The target is a bacterial nucleotidyltransferase domain-containing protein, possibly just one domain of it.

Target sequence: MASIDLPANTAATLRNVLSLYSEVEEAIIFGSRALGNAKPGSDIDCALSGRRLNQKLVAKIQQHLEEDTLIPHFIDCVHLESIGNPELINHIRRHGLVFYRAEAWQRLQK

The site combines a helical stretch from Asn9 to Leu20, a second helix bearing His64, Glu66 and Glu67, and the loop from Asp68 to His73, with Tyr21 and Pro40 nearby. The binder is an antibody Fv.

Starting design: VH: QVQLVQSGAEVKKPGASVKVSCKASGYNSTIRFISWVRQAPGQGLEWMGVIYAGGLTFYAQKLQGRVTMTTDTSTSTAYMELRSLRSDDTAVYYCARLTHNRRPVWGQGTTVTVSS VL: DIQMTQSPSSLSASVGDRVTITCRASEDVYRFLSWYQQKPGKAPKLLIYAADKLQTGVPSRFSGSGSGTDFTLTISSLQPEDFATYYCQQSYDWLTFGQGTKLEIK

Heavy-chain residues are marked H: and light-chain residues L:, numbered sequentially along each chain. Residues without a prefix belong to the target. All structures and outcomes here are computed predictions of the interface, not measurements. Each variant is built on and compared with the current lead, initially the starting design.

## Variant 1: H:Ala53 and H:Leu98

H:p.Ala53Arg changes a CDR-H2 residue whose backbone hydrogen-bonds to Asn16, and H:p.Leu98Arg changes a CDR-H3 residue that grazes Leu70. Is this variant worse at binding than the current lead?

Prediction: Yes, far worse. No reliable pose emerges. Long, charged side chains may be hard to accommodate here, but either mutation could be responsible. Both are dropped.

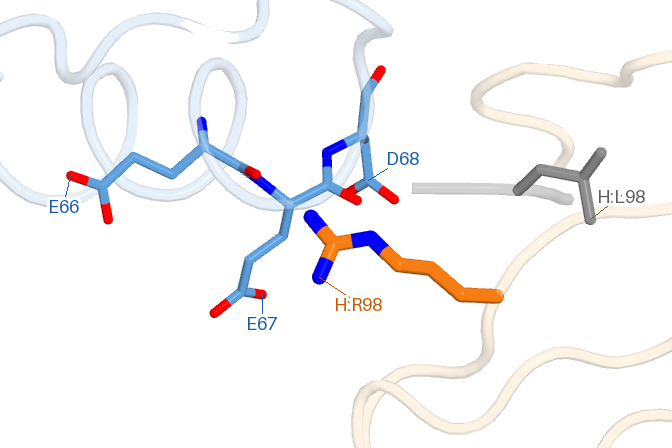
H:p.Leu98Arg near Glu66, Glu67 and Asp68, with the variant laid onto the earlier design's pose and the old side chain gray, the new one orange and target residues blue. Only one of the repeated predictions is pictured each time, with dashes for its possible hydrogen bonds; only those that persist from model to model count as bonds in the text.

## Variant 2: H:Phe33

In CDR-H1, H:Phe33 rests against Asp68 and Leu70. How does H:p.Phe33Leu affect the thermodynamic favourability of binding?

Prediction: It goes up. Leucine keeps those contacts and adds Thr69, while H:His100 gains a hydrogen bond to the Leu70 backbone. A smaller, more flexible hydrophobic side chain probably lets the target loop settle closer. This variant becomes the current lead.

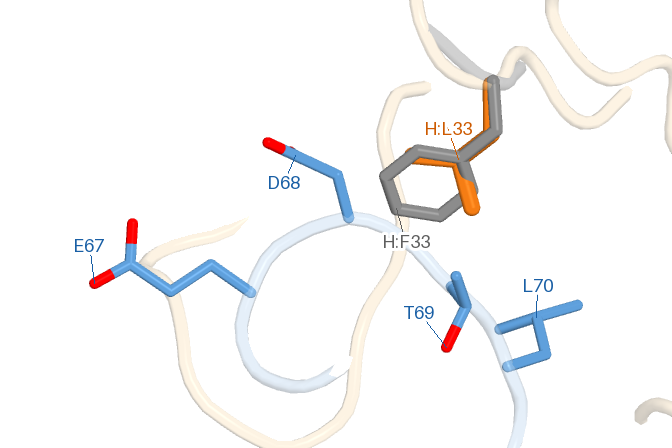
H:p.Phe33Leu beside Glu67, Asp68, Thr69 and Leu70.

## Variant 3: H:Ser35 and H:Gly54

H:p.Ser35Asp alters a CDR-H1 residue at the fringe of Leu70, and H:p.Gly54Tyr alters a CDR-H2 residue that skims Asn16 and Leu20. Does this variant bind the target less well than the current lead?

Prediction: Yes, far less well. The model cannot place the antibody with confidence. A charge near hydrophobic Leu70 could be costly, as could a bulky ring in place of glycine, and this pairing cannot separate them. Neither is kept.

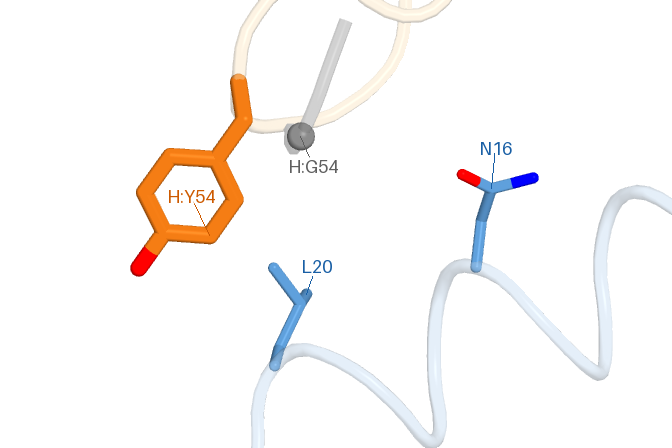
H:p.Gly54Tyr with Asn16 and Leu20.

## Variant 4: L:Trp94 and L:Leu95

In CDR-L3, L:Trp94 lies against Asn9 and L:Leu95 against Leu70. Up, down or flat: where does binding go after L:p.Trp94Leu and L:p.Leu95Ile?

Prediction: Up. L:Leu94 only brushes Asn9, L:Ile95 keeps the Leu70 contact, and H:Arg102 now leans on Asp68. Shedding a large ring or reshaping the surface against Leu70 may improve the fit, but neither mutation can be credited alone. Both join H:Leu33 in the current lead.

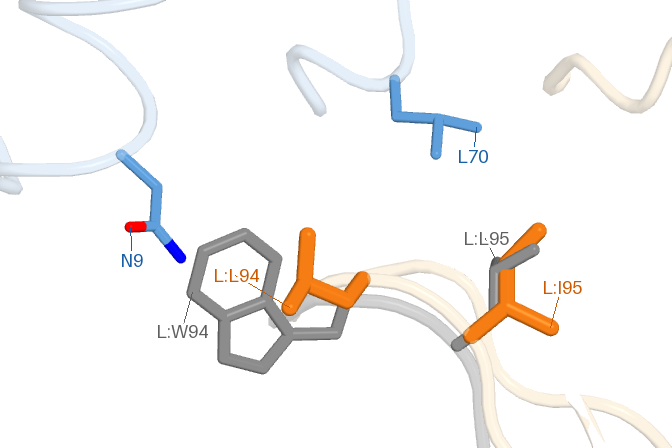
L:p.Trp94Leu and L:p.Leu95Ile with Asn9 and Leu70.

## Variant 5: H:Gly54

H:Gly54 in CDR-H2 makes only glancing contact with Asn16 and Leu20. How does H:p.Gly54Leu compare with the current lead?

Prediction: It probably underperforms, and is set aside. Leucine does pack against Leu20, so an added hydrophobic contact is no guarantee of progress. The turn may need glycine's backbone freedom or small size, which would also fit the result for the pair containing H:Tyr54.

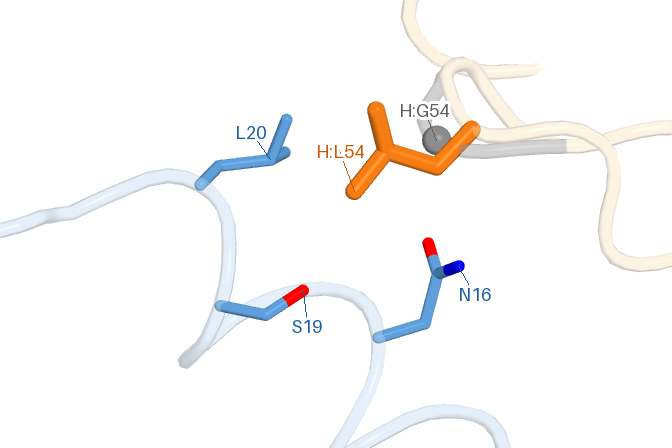
H:p.Gly54Leu near Asn16, Ser19 and Leu20.

## Variant 6: H:Arg102

In the current lead, H:Arg102 of CDR-H3 lies along Glu67 and Asp68 and forms a salt bridge with Asp68. Does binding survive H:p.Arg102Asp intact?

Prediction: Yes, essentially intact. Aspartate makes no lasting contact with the target, and H:Thr99 loses its contact with Glu67. Tolerance of a reversed charge suggests that the salt bridge contributes little, perhaps because water competes for it. The lead keeps arginine.

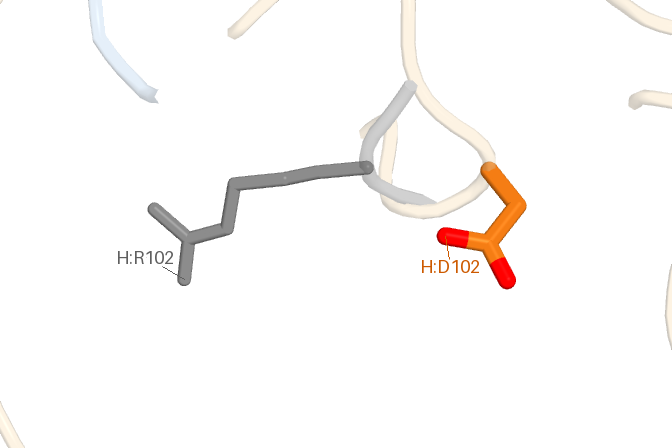
H:p.Arg102Asp, with the old binder laid onto the new pose and no target residue close enough to be drawn.

## Variant 7: H:Gly55 and H:Leu56

H:p.Gly55Met and H:p.Leu56Phe change neighbours in CDR-H2. The glycine just reaches Asn16, while the leucine sits against Ala12, Thr13 and Asn16. Is this variant worse at binding than the current lead?

Prediction: Yes, far worse. H:Met55 meets Asn16, Val17 and Leu20, while H:Phe56 keeps Thr13 and Asn16 but loses Ala12. New contacts link H:His100 to the Pro72 backbone, L:Tyr30 to Pro40 and L:Tyr92 to Pro7. However, H:Ala53 loses its hydrogen bond to Asn16, and H:His100 loses both its packing and its hydrogen bond with Leu70. The combined bulk seems to shift the antibody off more valuable contacts. The pair is discarded.

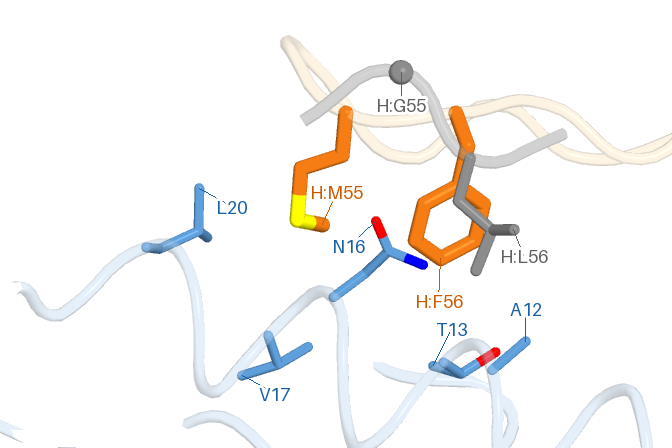
H:p.Gly55Met and H:p.Leu56Phe with Ala12, Thr13, Asn16, Val17 and Leu20.

## Variant 8: H:Tyr52

H:Tyr52 in CDR-H2 packs against Thr13 and Thr69 and hydrogen-bonds to the Leu70 backbone. What does H:p.Tyr52Lys do to the favourability of binding?

Prediction: It goes down sharply, and no dependable pose is found. Lysine probably cannot replace a rigid ring bridging helix and loop, and its charge may be costly to bury. Tyrosine stays.

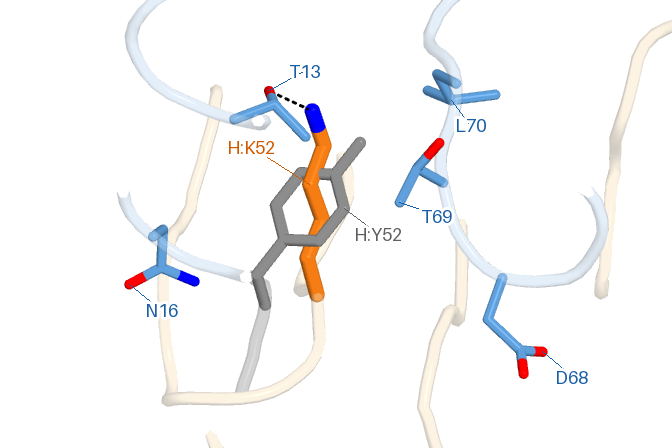
H:p.Tyr52Lys among Thr13, Asn16, Asp68, Thr69 and Leu70.

## Variant 9: H:Arg32

H:Arg32 in CDR-H1 contacts His64 and Asp68, forming a salt bridge with the latter. Is the H:p.Arg32Val variant worse at binding the target than the current lead?

Prediction: No, it is about equivalent. Valine still touches His64 and Asp68, though the salt bridge disappears and H:Arg102 no longer packs against Asp68. Positive charge appears dispensable here. The lead is unchanged.

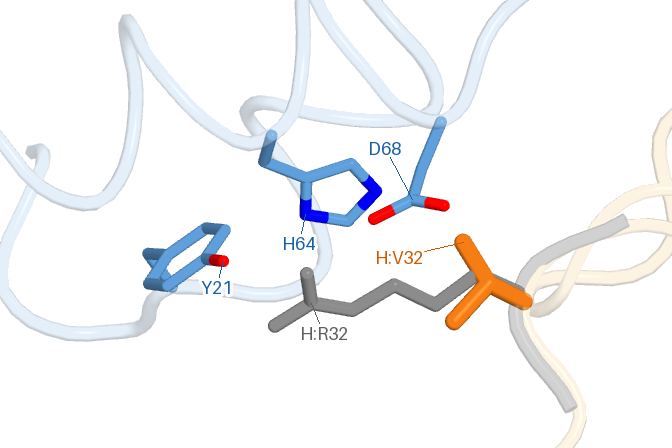
H:p.Arg32Val near Tyr21, His64 and Asp68.

## Variant 10: H:His100 and L:Tyr30

H:His100 in CDR-H3 hydrogen-bonds to the backbones of Leu70 and Ile71 and rests on Leu70 and Pro72. L:Tyr30 in CDR-L1 grazes Pro40. After H:p.His100Arg and L:p.Tyr30Arg, is binding up, down or flat?

Prediction: Down. H:Arg100 keeps the Ile71 bond and the Pro72 contact but lets go of Leu70. L:Arg30 only skims Pro40 and Gly41, and L:Asp93 gains a hydrogen bond to Asn9. Losing Leu70 is a plausible cause, although the mutations are not tested separately. Neither carries forward.

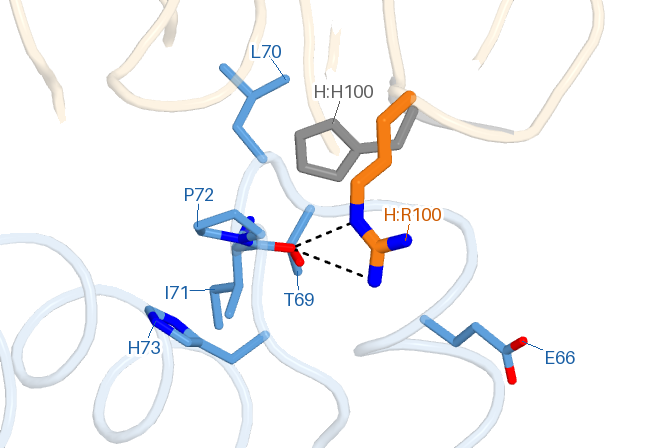
H:p.His100Arg with Glu66, Thr69, Leu70, Ile71, Pro72 and His73.

## Variant 11: H:Phe58

The ring of H:Phe58 in CDR-H2 lies against Asn9. How does H:p.Phe58Glu measure up to the current lead?

Prediction: It probably underperforms by a wide margin. Glutamate hardly reaches Asn9, and packing is lost between H:Thr99 and Glu67 and between H:Arg102 and Asp68. A new hydrogen bond from L:Asp93 to Asn9 does not compensate. The ring likely provides a broad support that a flexible, charged side chain cannot. Phenylalanine remains.

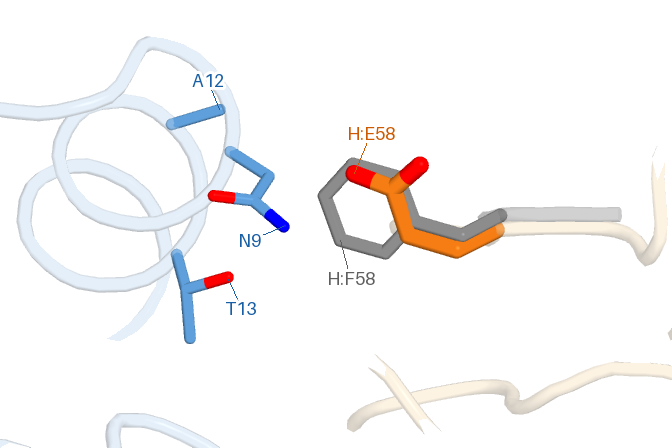
H:p.Phe58Glu near Asn9, Ala12 and Thr13.

## Variant 12: H:Tyr52

H:p.Tyr52Phe removes the hydroxyl from the CDR-H2 residue that touches Thr13 and Thr69 and hydrogen-bonds to the Leu70 backbone. Does binding come through intact?

Prediction: No, it weakens. Phenylalanine packs against Thr13, Thr69 and Leu70, but the hydrogen bond is gone, as is the packing of H:Thr99 on Glu67 and H:Arg102 on Asp68. The setback is milder than with lysine, suggesting that ring and hydroxyl each contribute. The lead retains tyrosine.

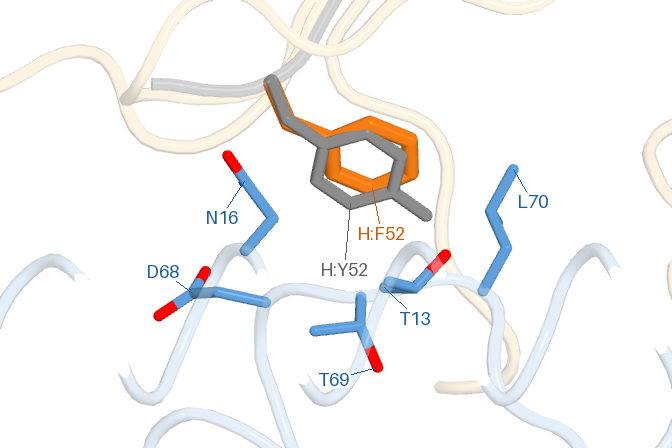
H:p.Tyr52Phe among Thr13, Asn16, Asp68, Thr69 and Leu70.

## Variant 13: L:Phe32

L:Phe32 in CDR-L1 sits against Pro72. Is the L:p.Phe32Tyr variant worse at binding than the current lead?

Prediction: No, they are comparable. Tyrosine preserves the packing and adds a hydrogen bond to the Pro72 backbone. That bond may merely replace one with water, leaving the ring to do the useful work. The mutation is not adopted.

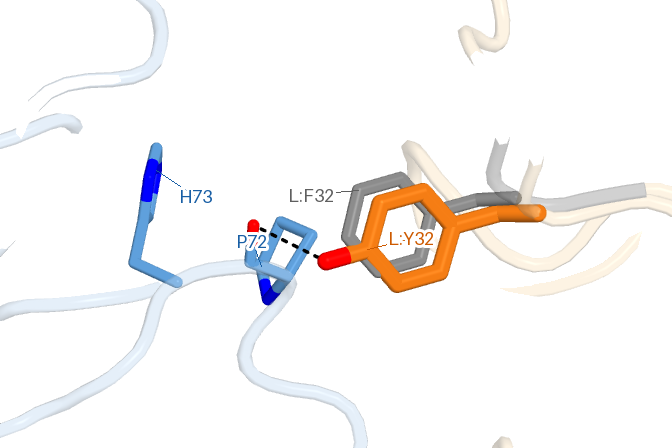
L:p.Phe32Tyr beside Pro72 and His73.

## Variant 14: H:Arg32

H:p.Arg32Thr replaces the CDR-H1 arginine that touches His64 and pairs its charge with Asp68. How is the favourability of binding affected?

Prediction: It is essentially unaffected. Threonine touches and hydrogen-bonds to Asp68 but loses His64. H:Arg102 gives up its packing and salt bridge with Asp68, and H:Thr99 leaves Glu67. As with valine, charge pairing at this acidic patch seems to matter little. The lead stands.

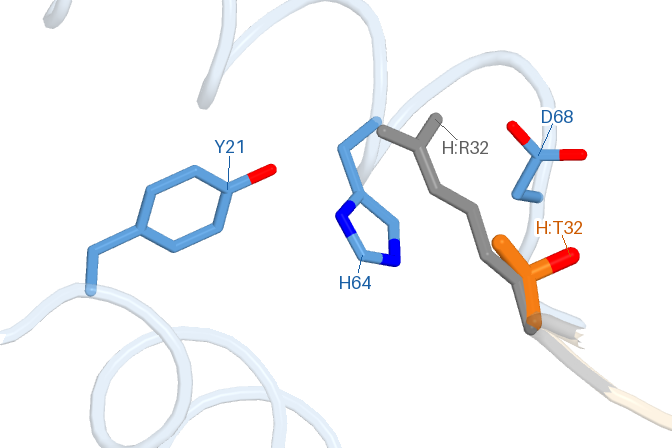
H:p.Arg32Thr near Tyr21, His64 and Asp68.

## Variant 15: H:Arg102

H:p.Arg102Ser shortens the CDR-H3 side chain that runs along Glu67 and forms a salt bridge with Asp68. Does this variant bind the target less well than the current lead?

Prediction: No, it is about equivalent. Serine has no stable target contact, H:Thr99 loses Glu67, and H:Arg97 picks up a salt bridge with Asp68. Aspartate is tolerated without that replacement, so the simpler inference is that H:Arg102 adds little. The mutation is not carried forward.

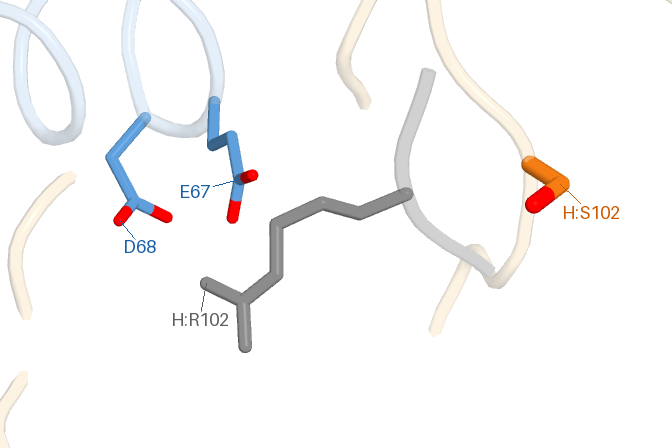
H:p.Arg102Ser with Glu67 and Asp68.

## What the target wants

The best design overall is variant 4, carrying H:p.Phe33Leu, L:p.Trp94Leu and L:p.Leu95Ile. Its predicted binding is far better than that of the starting design, and its interface is modelled with confidence.

Final design: VH: QVQLVQSGAEVKKPGASVKVSCKASGYNSTIRLISWVRQAPGQGLEWMGVIYAGGLTFYAQKLQGRVTMTTDTSTSTAYMELRSLRSDDTAVYYCARLTHNRRPVWGQGTTVTVSS VL: DIQMTQSPSSLSASVGDRVTITCRASEDVYRFLSWYQQKPGKAPKLLIYAADKLQTGVPSRFSGSGSGTDFTLTISSLQPEDFATYYCQQSYDLITFGQGTKLEIK

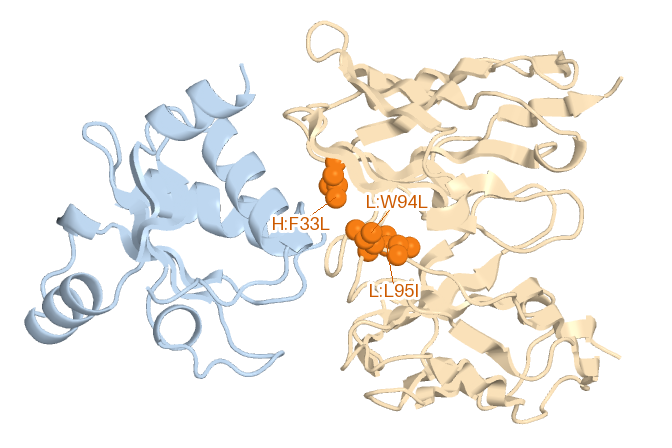
The whole final complex, with the target pale blue, the binder pale orange and side chains that differ from the start as orange spheres.

The predictions favour a close fit around the target loop from Thr69 to Pro72. Leu70 is met by aliphatic H:Val50 and L:Ile95, and leucine is preferred to phenylalanine at H:33, beside Asp68 and Thr69. L:Ile95 and L:Leu94 are supported only as a pair. H:Tyr52 appears to need both its ring and its hydroxyl, while H:His100 hydrogen-bonds to the loop backbone and seems worth keeping. Pro72 is covered by the rings of L:Tyr92 and L:Phe32, with tyrosine serving about as well at L:32.

Along the helix, the predictions favour aromatic H:Phe58 against Asn9 and a compact CDR-H2 turn with glycine at H:54. H:Ala53, H:Gly55 and H:Leu56 also look best left alone, though they are changed only in paired mutations. H:32 and H:102 are permissive, with no evident need for positive charge opposite Glu67 and Asp68.

The changes to avoid, on these predictions, are extra bulk in the CDR-H2 turn, charged replacements for H:Tyr52 or H:Phe58, and new contacts that come at the cost of the hold on Leu70.